The target was a C-type lectin domain-containing protein from Laurasiatheria.

Target sequence: GSLQETTTSLKAEVENHKRDTCCPVNWLEFEGSCYWFSRSGETWPEAEKHCRLENAHLVVVNSREEENFVQEHIGSLQVWMGLSDAEGAWKWVDGTDYATNFKNWRPGQPDDWHGHGLGGGEDCAHFHPDGWNDDVCQRPYRWVCEARLGVAG

Starting minibinder: QMTDQELFLLYERVWKERKAAREARRAARGPGAPPSEQDLEEEDEDEEMNQHAYVVYERIKAAAKAQ

Predicted structure:
């Protein structure tokens, strides 16, 4: 009756509050954002598509602290981030301005190498232990999704 | 005997073919079907292959840049 309806409504409000103040299960929280680390590889476009389906995007690195957080959780693996120059200039997937944002390219990168036989250049960025590397977007790497707290899911 | 370039391109082709086959098998099982045990084993094998593909790719790139 009325008590059951009130209890049901309260449970829904508690679940909404958790969604708004906690990261989803299997996502990690860091400085107001939620991060999901894949366990398998995908091409860059498929990785970004996966993140978007979760109301997230490939990770956008805004600071040394965020870089360190991600690096701590990926070990020595190559991992896609939300940075691509497929449209002719490096752009972060969330619209963060590339020119003024944090950068951590490996020495000599980006180099836009074409000798790999897959067509096109190296238009997508991934983490490497020494910093960032540009690479062929069609290569399958693990990836990290990011969303603001309360948005993922 | 395969060159590094041939091996790298073979790895890319094999990964694409196996991924497409897994997707087709999952679609045949219906929307929202979990990965099968075969799917999970293949994904683990693909991860190992892709790690080696990265090593091979880096070797090709280094050799080309030394020219």
């Amino acid at each position: 009756g009325s008590l059951q309806e009130t209890t049901t409504s309260l449970k829904a409000e508690v679940e909404n509050h958790k969604r708004d103040t906690c990261c989803p299960v299997n996502w990690l929280e860091f400085e107001g954002s939620c991060y999901w680390f894949s366990r398998s590889g995908e091409t860059w476009p498929e990785a970004e598509k996966h993140c978007r389906l979760e109301n997230a995007h490939l990770v956008v690195v805004n600071s040394r602290e965020e870089e360190n957080f991600v690096q701590e959780h990926i070990g020595s693996l190559q991992v896609w981030m939300g940075l691509s120059d497929a449209e002719g200039a490096w752009k972060w997937v969330d619209g963060t301005d590339y020119a003024t944002n944090f950068k951590n390219w490996r020495p000599g990168q980006p180099d836009d190498w074409h000798g790999h036989g897959l067509g096109g250049g190296e238009d997508c960025a991934h983490f490497h232990p020494d910093g960032w590397n540009d690479d062929v977007c069609q290569r399958p790497y693990r990836w990290v999704c990011e969303a603001r707290l309360g948005v993922a899911g | 005997q395969m060159t590094d370039q041939e091996l790298f391109l073979l790895y890319e082709r094999v990964w694409k073919e196996r991924k497409a086959a897994r997707e087709a098998r999952r679609a045949a099982r219906g929307p929202g079907a979990p990965p099968s045990e075969q799917d999970l084993e293949e994904e683990d094998e693909d991860e190992e292959m892709n790690q080696h593909a990265y090593v091979v790719y880096e070797r090709i790139k280094a050799a080309a840049k030394a020219q």

Every structure and every verdict on binding below came from prediction, not measurement.

## Step 1: E47→Q + N50→M + A53→F + K61→Y

On the binder's second helix, E47 paired with target R142, N50 lay against P140, A53 grazed R139, and K61 bridged D111 and E122 beside W113. Predicted binding was weaker, so the starting sequence remained the working design. No reliable pose emerged to explain why.

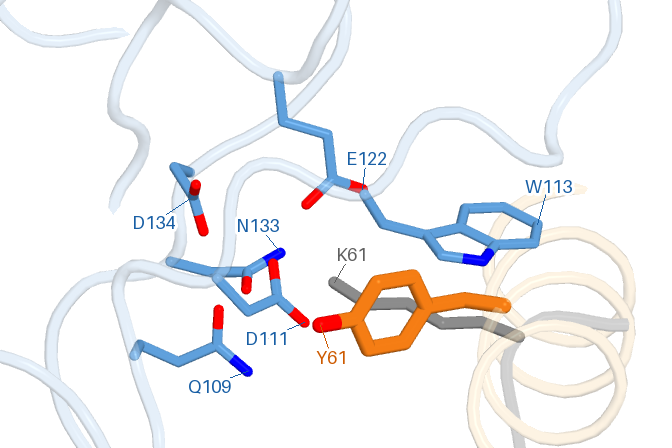
K61→Y overlaid on the earlier pose near target D111, W113 and E122, with the old side chain gray, the new orange and the target blue. Throughout, dashed lines are the polar contacts of just the one model drawn; the text goes by what most predictions agree on, which may be fewer bonds.

## Step 2: E47→Q + Y54→F

Binder E47 formed a salt bridge with target R142, while Y54 touched Q78, H126 and Y141 and hydrogen-bonded to H128. The pair outperformed the start in silico and was carried forward. Q47 rested on target L77 and R142, F54 kept most of the ring contacts, and binder D44 gained salt bridges to R39 and R142. The hydroxyl seemed dispensable, and D44 may have taken over the charge pairing.

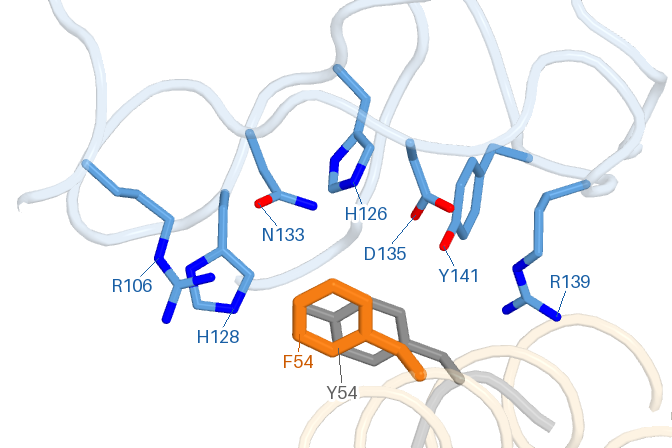
Y54→F among target H126, H128 and Y141.

## Step 3: L40→E + Y57→R

In helix 2, L40 brushed target R39 and Y57 leaned on W113. Computed binding went down. R57 reached target E122, D135 and the D134 backbone, but E40 found no lasting partner and binder D44 lost R39. Placing another acid one turn from D44 may have cost more than the arginine supplied.

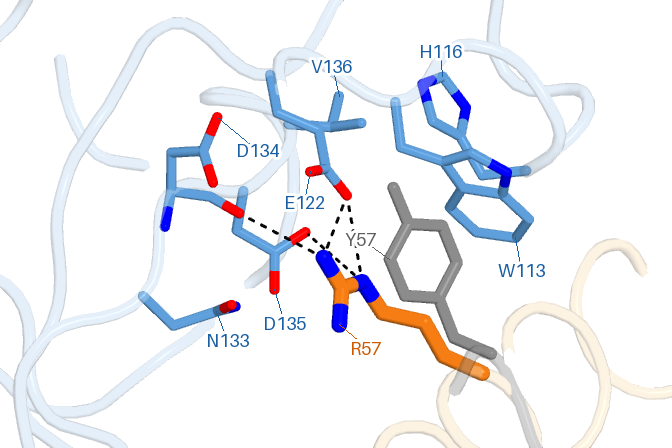
Y57→R near target W113, E122 and D135.

## Step 4: W15→V + F54→T + Y57→R + K61→M

W15, in helix 1, covered target P140; F54 met Q78, H126 and H128; Y57 and K61 touched W113, the lysine also pairing with D111. The calculation strongly disfavored this set. The binder shifted, with R57 bridging target D134 and D135 and T54 holding only Q78. Removing three aromatic rings probably sacrificed too much packing.

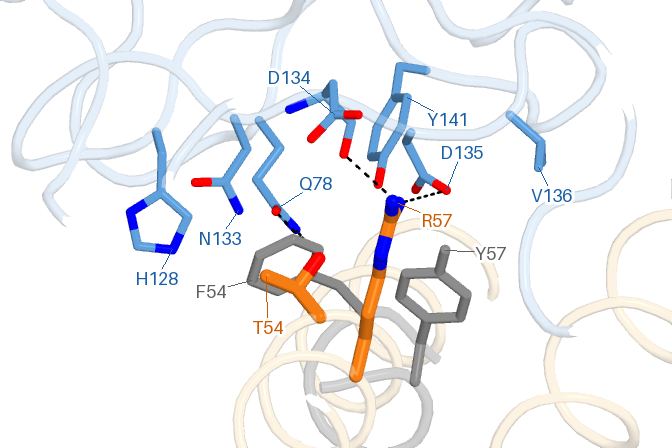
Y57→R and F54→T near target Q78, D134 and D135.

## Step 5: Q5→A + F8→Y + A53→E

Early in helix 1, Q5 hydrogen-bonded to the target's H116 backbone and F8 lay across L118 and R139, which binder A53 skimmed. The variant underperformed badly in silico. It could not be placed with confidence, leaving the cause open.

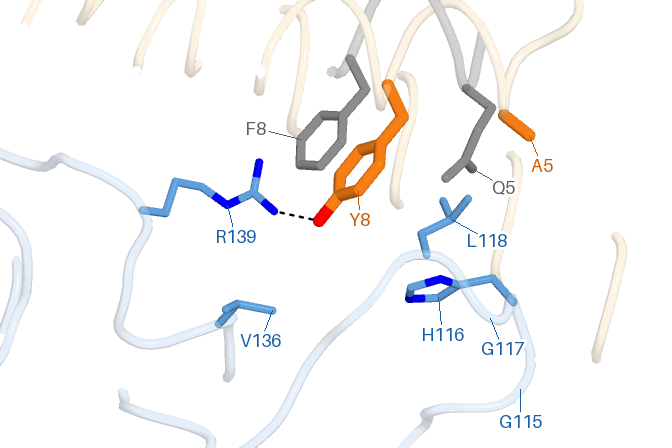
F8→Y and Q5→A near target H116, L118 and R139.

## Step 6: Q5→A + A53→E

Here F8 stayed, while Q5, bonded to target H116, and A53, beside R139, changed again. Predicted binding was much weaker, again without a dependable pose. F8→Y was therefore unnecessary for the drop; losing the glutamine's anchor was one possible cause.

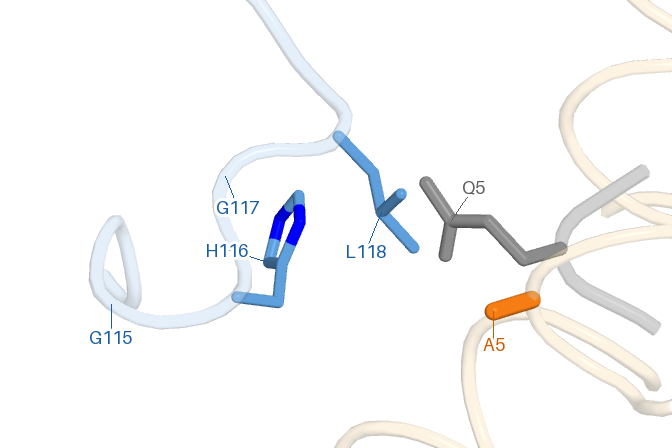
Q5→A beside target G115 through L118.

## Step 7: F8→Y + N50→W

Binder F8 contacted target L118 and R139, and N50 made backbone hydrogen bonds with R139 and P140. These mutations were predicted to destabilize the complex. Y8 added a hydrogen bond to target R139, while W50 covered R139 and P140 without the asparagine's bonds. In this setting, extra surface perhaps failed to repay that loss.

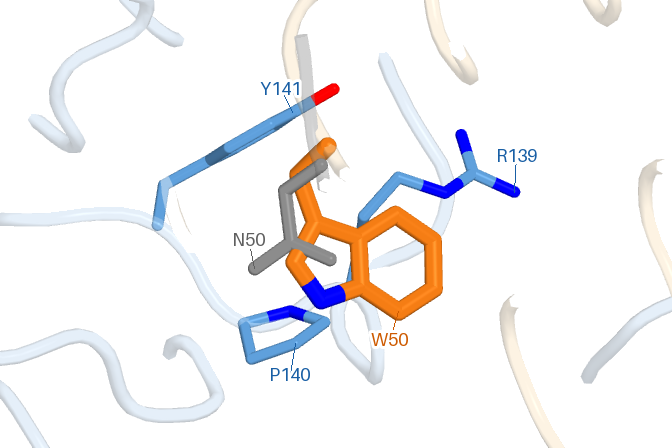
N50→W beside target R139, P140 and Y141.

## Step 8: D4→E + N50→W + Y57→R

D4, in helix 1, had no stable partner; N50 bonded to target R139 and P140, and Y57 touched W113. Computed binding rose sharply, making this the working design. E4 engaged target W113, H116 and R139, and neighboring Q5 gained backbone bonds to H116 and G117. W50 sat on target P140, while R57 paired with E122 and D135 despite the nearby positive R106.

Glutamate's extra methylene plausibly brought the loop within reach. The other two mutations had each appeared in losing variants, but D4→E was never tried alone, so the credit belonged to the combination.

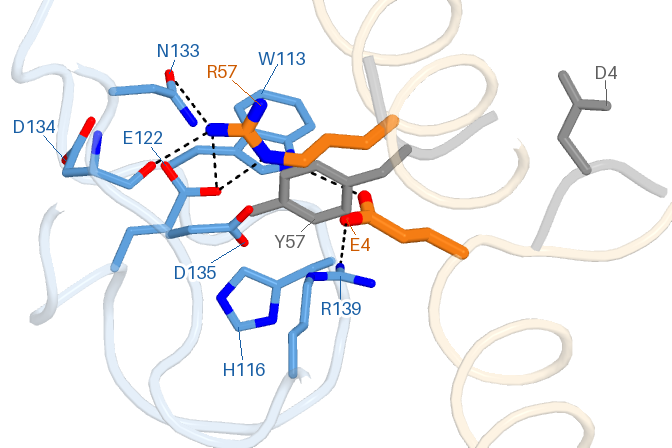
Y57→R and D4→E near target W113, H116, E122 and D135.

## Step 9: Q5→A + F8→Y + A53→E

The mutations of step 5 returned, with Q5 now holding target H116 through L118, F8 touching L118, Q138 and R139, and A53 near R139. Predicted binding was essentially unchanged, and the working design stood. E53 formed a salt bridge with target R139, but binder E4 lost its own and A5 gave up the loop bonds. Gains apparently balanced losses, so the cost of these mutations depended on their background.

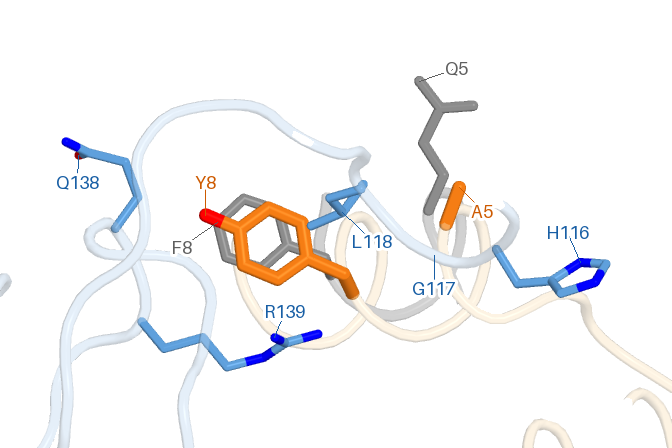
Q5→A and F8→Y near target G117, L118 and R139.

## Step 10: F8→Y + Q51→K + A53→E + K61→R

Binder F8 lay on target L118, Q138 and R139; Q51 hardly reached S76 and Q78, or A53 R139; K61 held D111 and W113. The calculation favored the variant, and all four mutations were kept. Y8 retained target L118 and R139, K51 hydrogen-bonded to S76, E53 paired with R139, and R61 bridged E122 while resting on W113. Unlike step 9, this added polar contacts with Q5 intact, which may explain the gain.

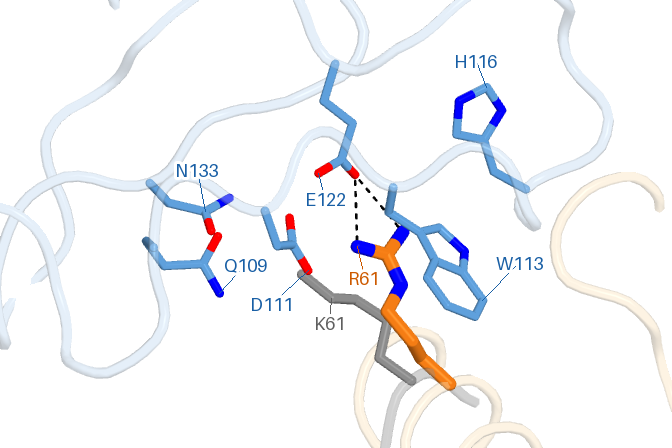
K61→R near target D111, W113 and E122.

## Step 11: Q5→L + K19→H + L40→W + R61→L

Q5 gripped the target's H116 loop, K19 in helix 1 paired with E42, L40 touched R39, and R61 held W113 and E122. Computed binding fell steeply. No trustworthy pose resulted, though removing polar anchors from both helices was a plausible cause.

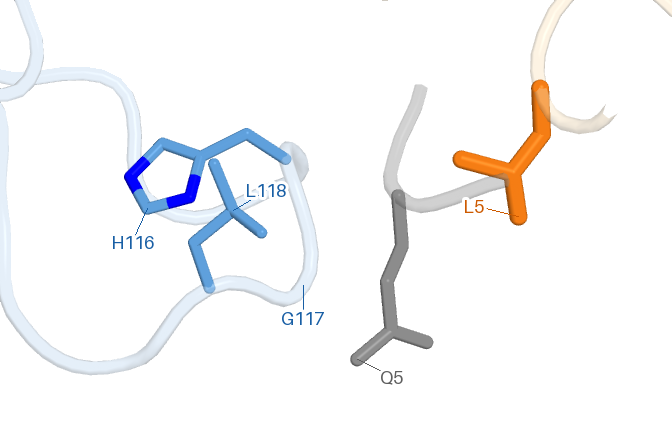
Q5→L overlaid on the earlier pose beside target H116, G117 and L118.

## Step 12: L40→Y + Q47→L + E58→Y

Along helix 2, L40 met target R39, E58 grazed R106, and Q47 nestled among L77, Y141 and R142, bonding to the P140 backbone. The variant greatly underperformed in silico. Its placement was too uncertain to interpret, although leucine could not have supplied glutamine's side-chain hydrogen bond.

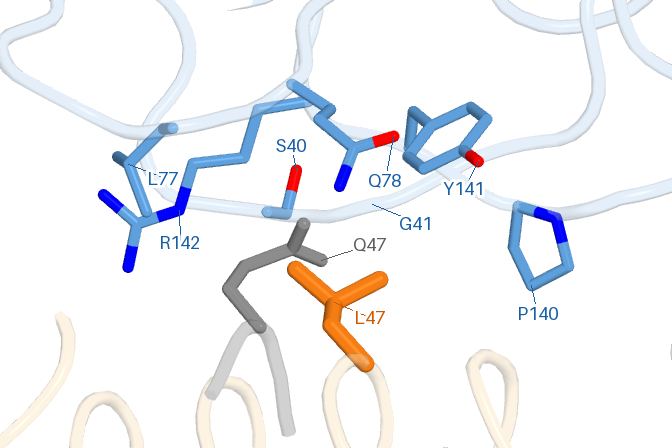
Q47→L among target L77, P140, Y141 and R142.

## Step 13: E4→D + W50→R

Binder E4 contacted target W113 and H116, and W50 spanned R139 through Y141. Marked destabilization was predicted. D4 lost steady contact and Q5 lost the bonds gained in step 8, while R50 still reached target P140 and Y141. This supported a role for length at position 4, though losing the indole could also have mattered.

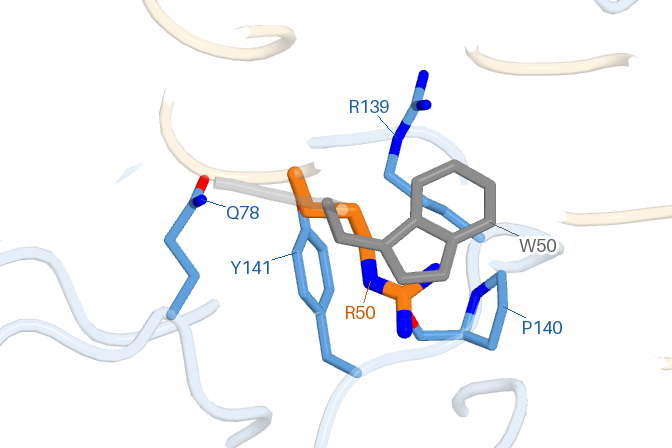
W50→R near target Q78, P140 and Y141.

## Step 14: E53→S + I60→M

E53 paired with target R139, whereas I60, farther along helix 2, had no consistent contact. Predicted binding became far weaker. S53 offered target R139 only a hydrogen bond, M60 scarcely reached W113, and binder E4 and Q5 each lost a loop bond. The salt bridge may have come to support the surrounding network.

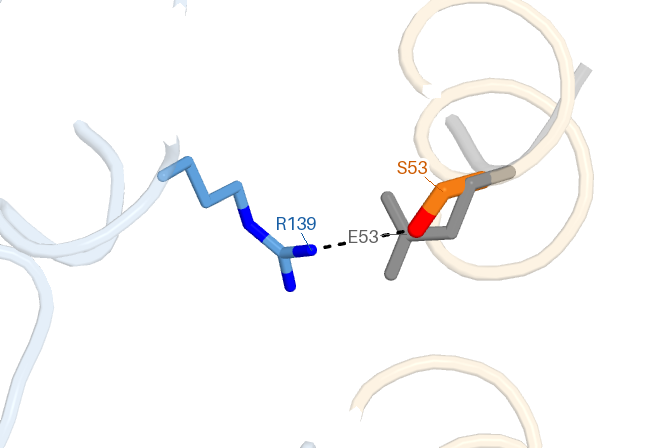
E53→S beside target R139.

## Step 15: Q47→M + F54→T + E58→Y + K65→T

Binder Q47 bonded to target P140; F54 touched Q78, R106, H128 and N133; E58 skimmed R106; and K65 held D111 and W113. This combination was heavily disfavored by the calculation. M47 lacked the backbone bond, T65 lacked the salt bridge, and Y58 added little. As in step 4, T54 kept only target Q78, suggesting that threonine was too small.

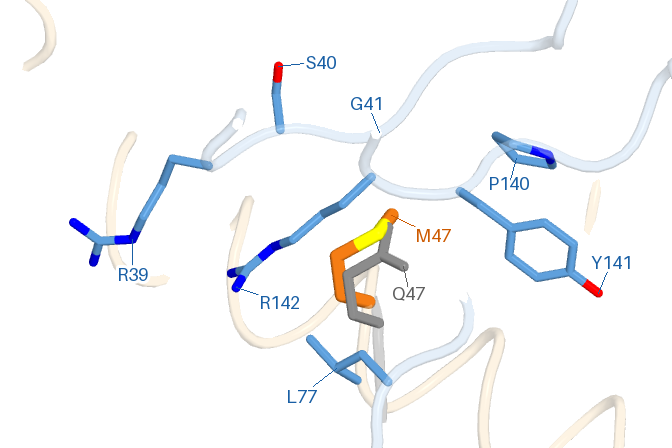
Q47→M near target G41, Y141 and R142.

## Step 16: K51→E + E53→R

Two charges were reversed: K51, which contacted target S76 and L77, and E53, the partner of target R139. Computed binding dropped a long way. Without a credible pose, repulsion between binder R53 and target R139 remained only a likely explanation.

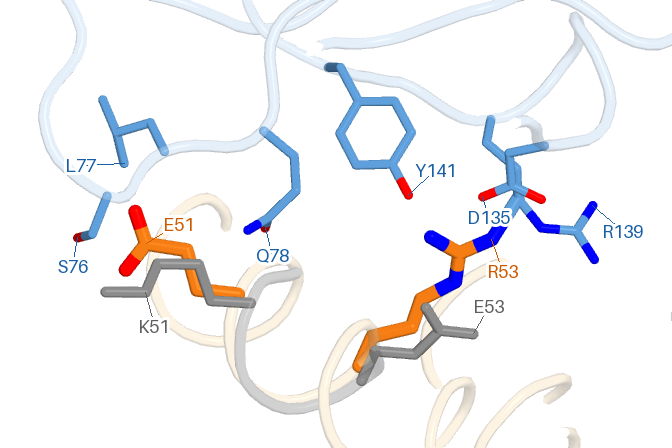
K51→E and E53→R near target S76, L77 and R139.

## What the predictions favored

The best design came from step 10, carried the mutations of steps 2, 8 and 10, and far outperformed the start in silico, with a confidently modelled interface.

Final sequence: QMTEQELYLLYERVWKERKAAREARRAARGPGAPPSEQDLEEEDEDQEMWKHEFVVRERIRAAAKAQ

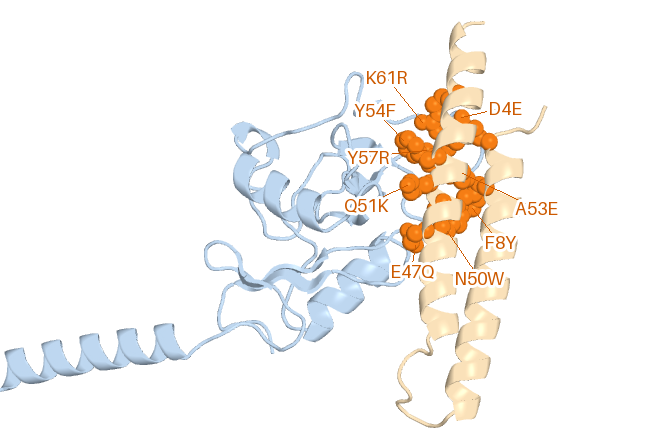
The final complex, with the target pale blue, the binder pale orange and mutated side chains as orange spheres.

On helix 1, the predictions favored long polar side chains, E4 and Q5, against the target's W113–L118 loop, aromatic rings at 8 and 15 over L118 and P140, and K19 opposite E42. On helix 2, they favored hydrogen-bonding Q47 and K51 toward target P140 and S76, a broad W50 over R139–Y141, and F54 against Q78 and H128. Charges were complementary: binder D44 and E53 faced target R39, R142 and R139, while R57, R61 and K65 faced D135, E122 and D111.

Mutations always came in groups, so individual preferences remained inferences. The changes to avoid, by these calculations, were shortening E4, making position 47 hydrophobic, replacing the ring at 54 with threonine, and removing or reversing the acid at 53 once it had paired with target R139.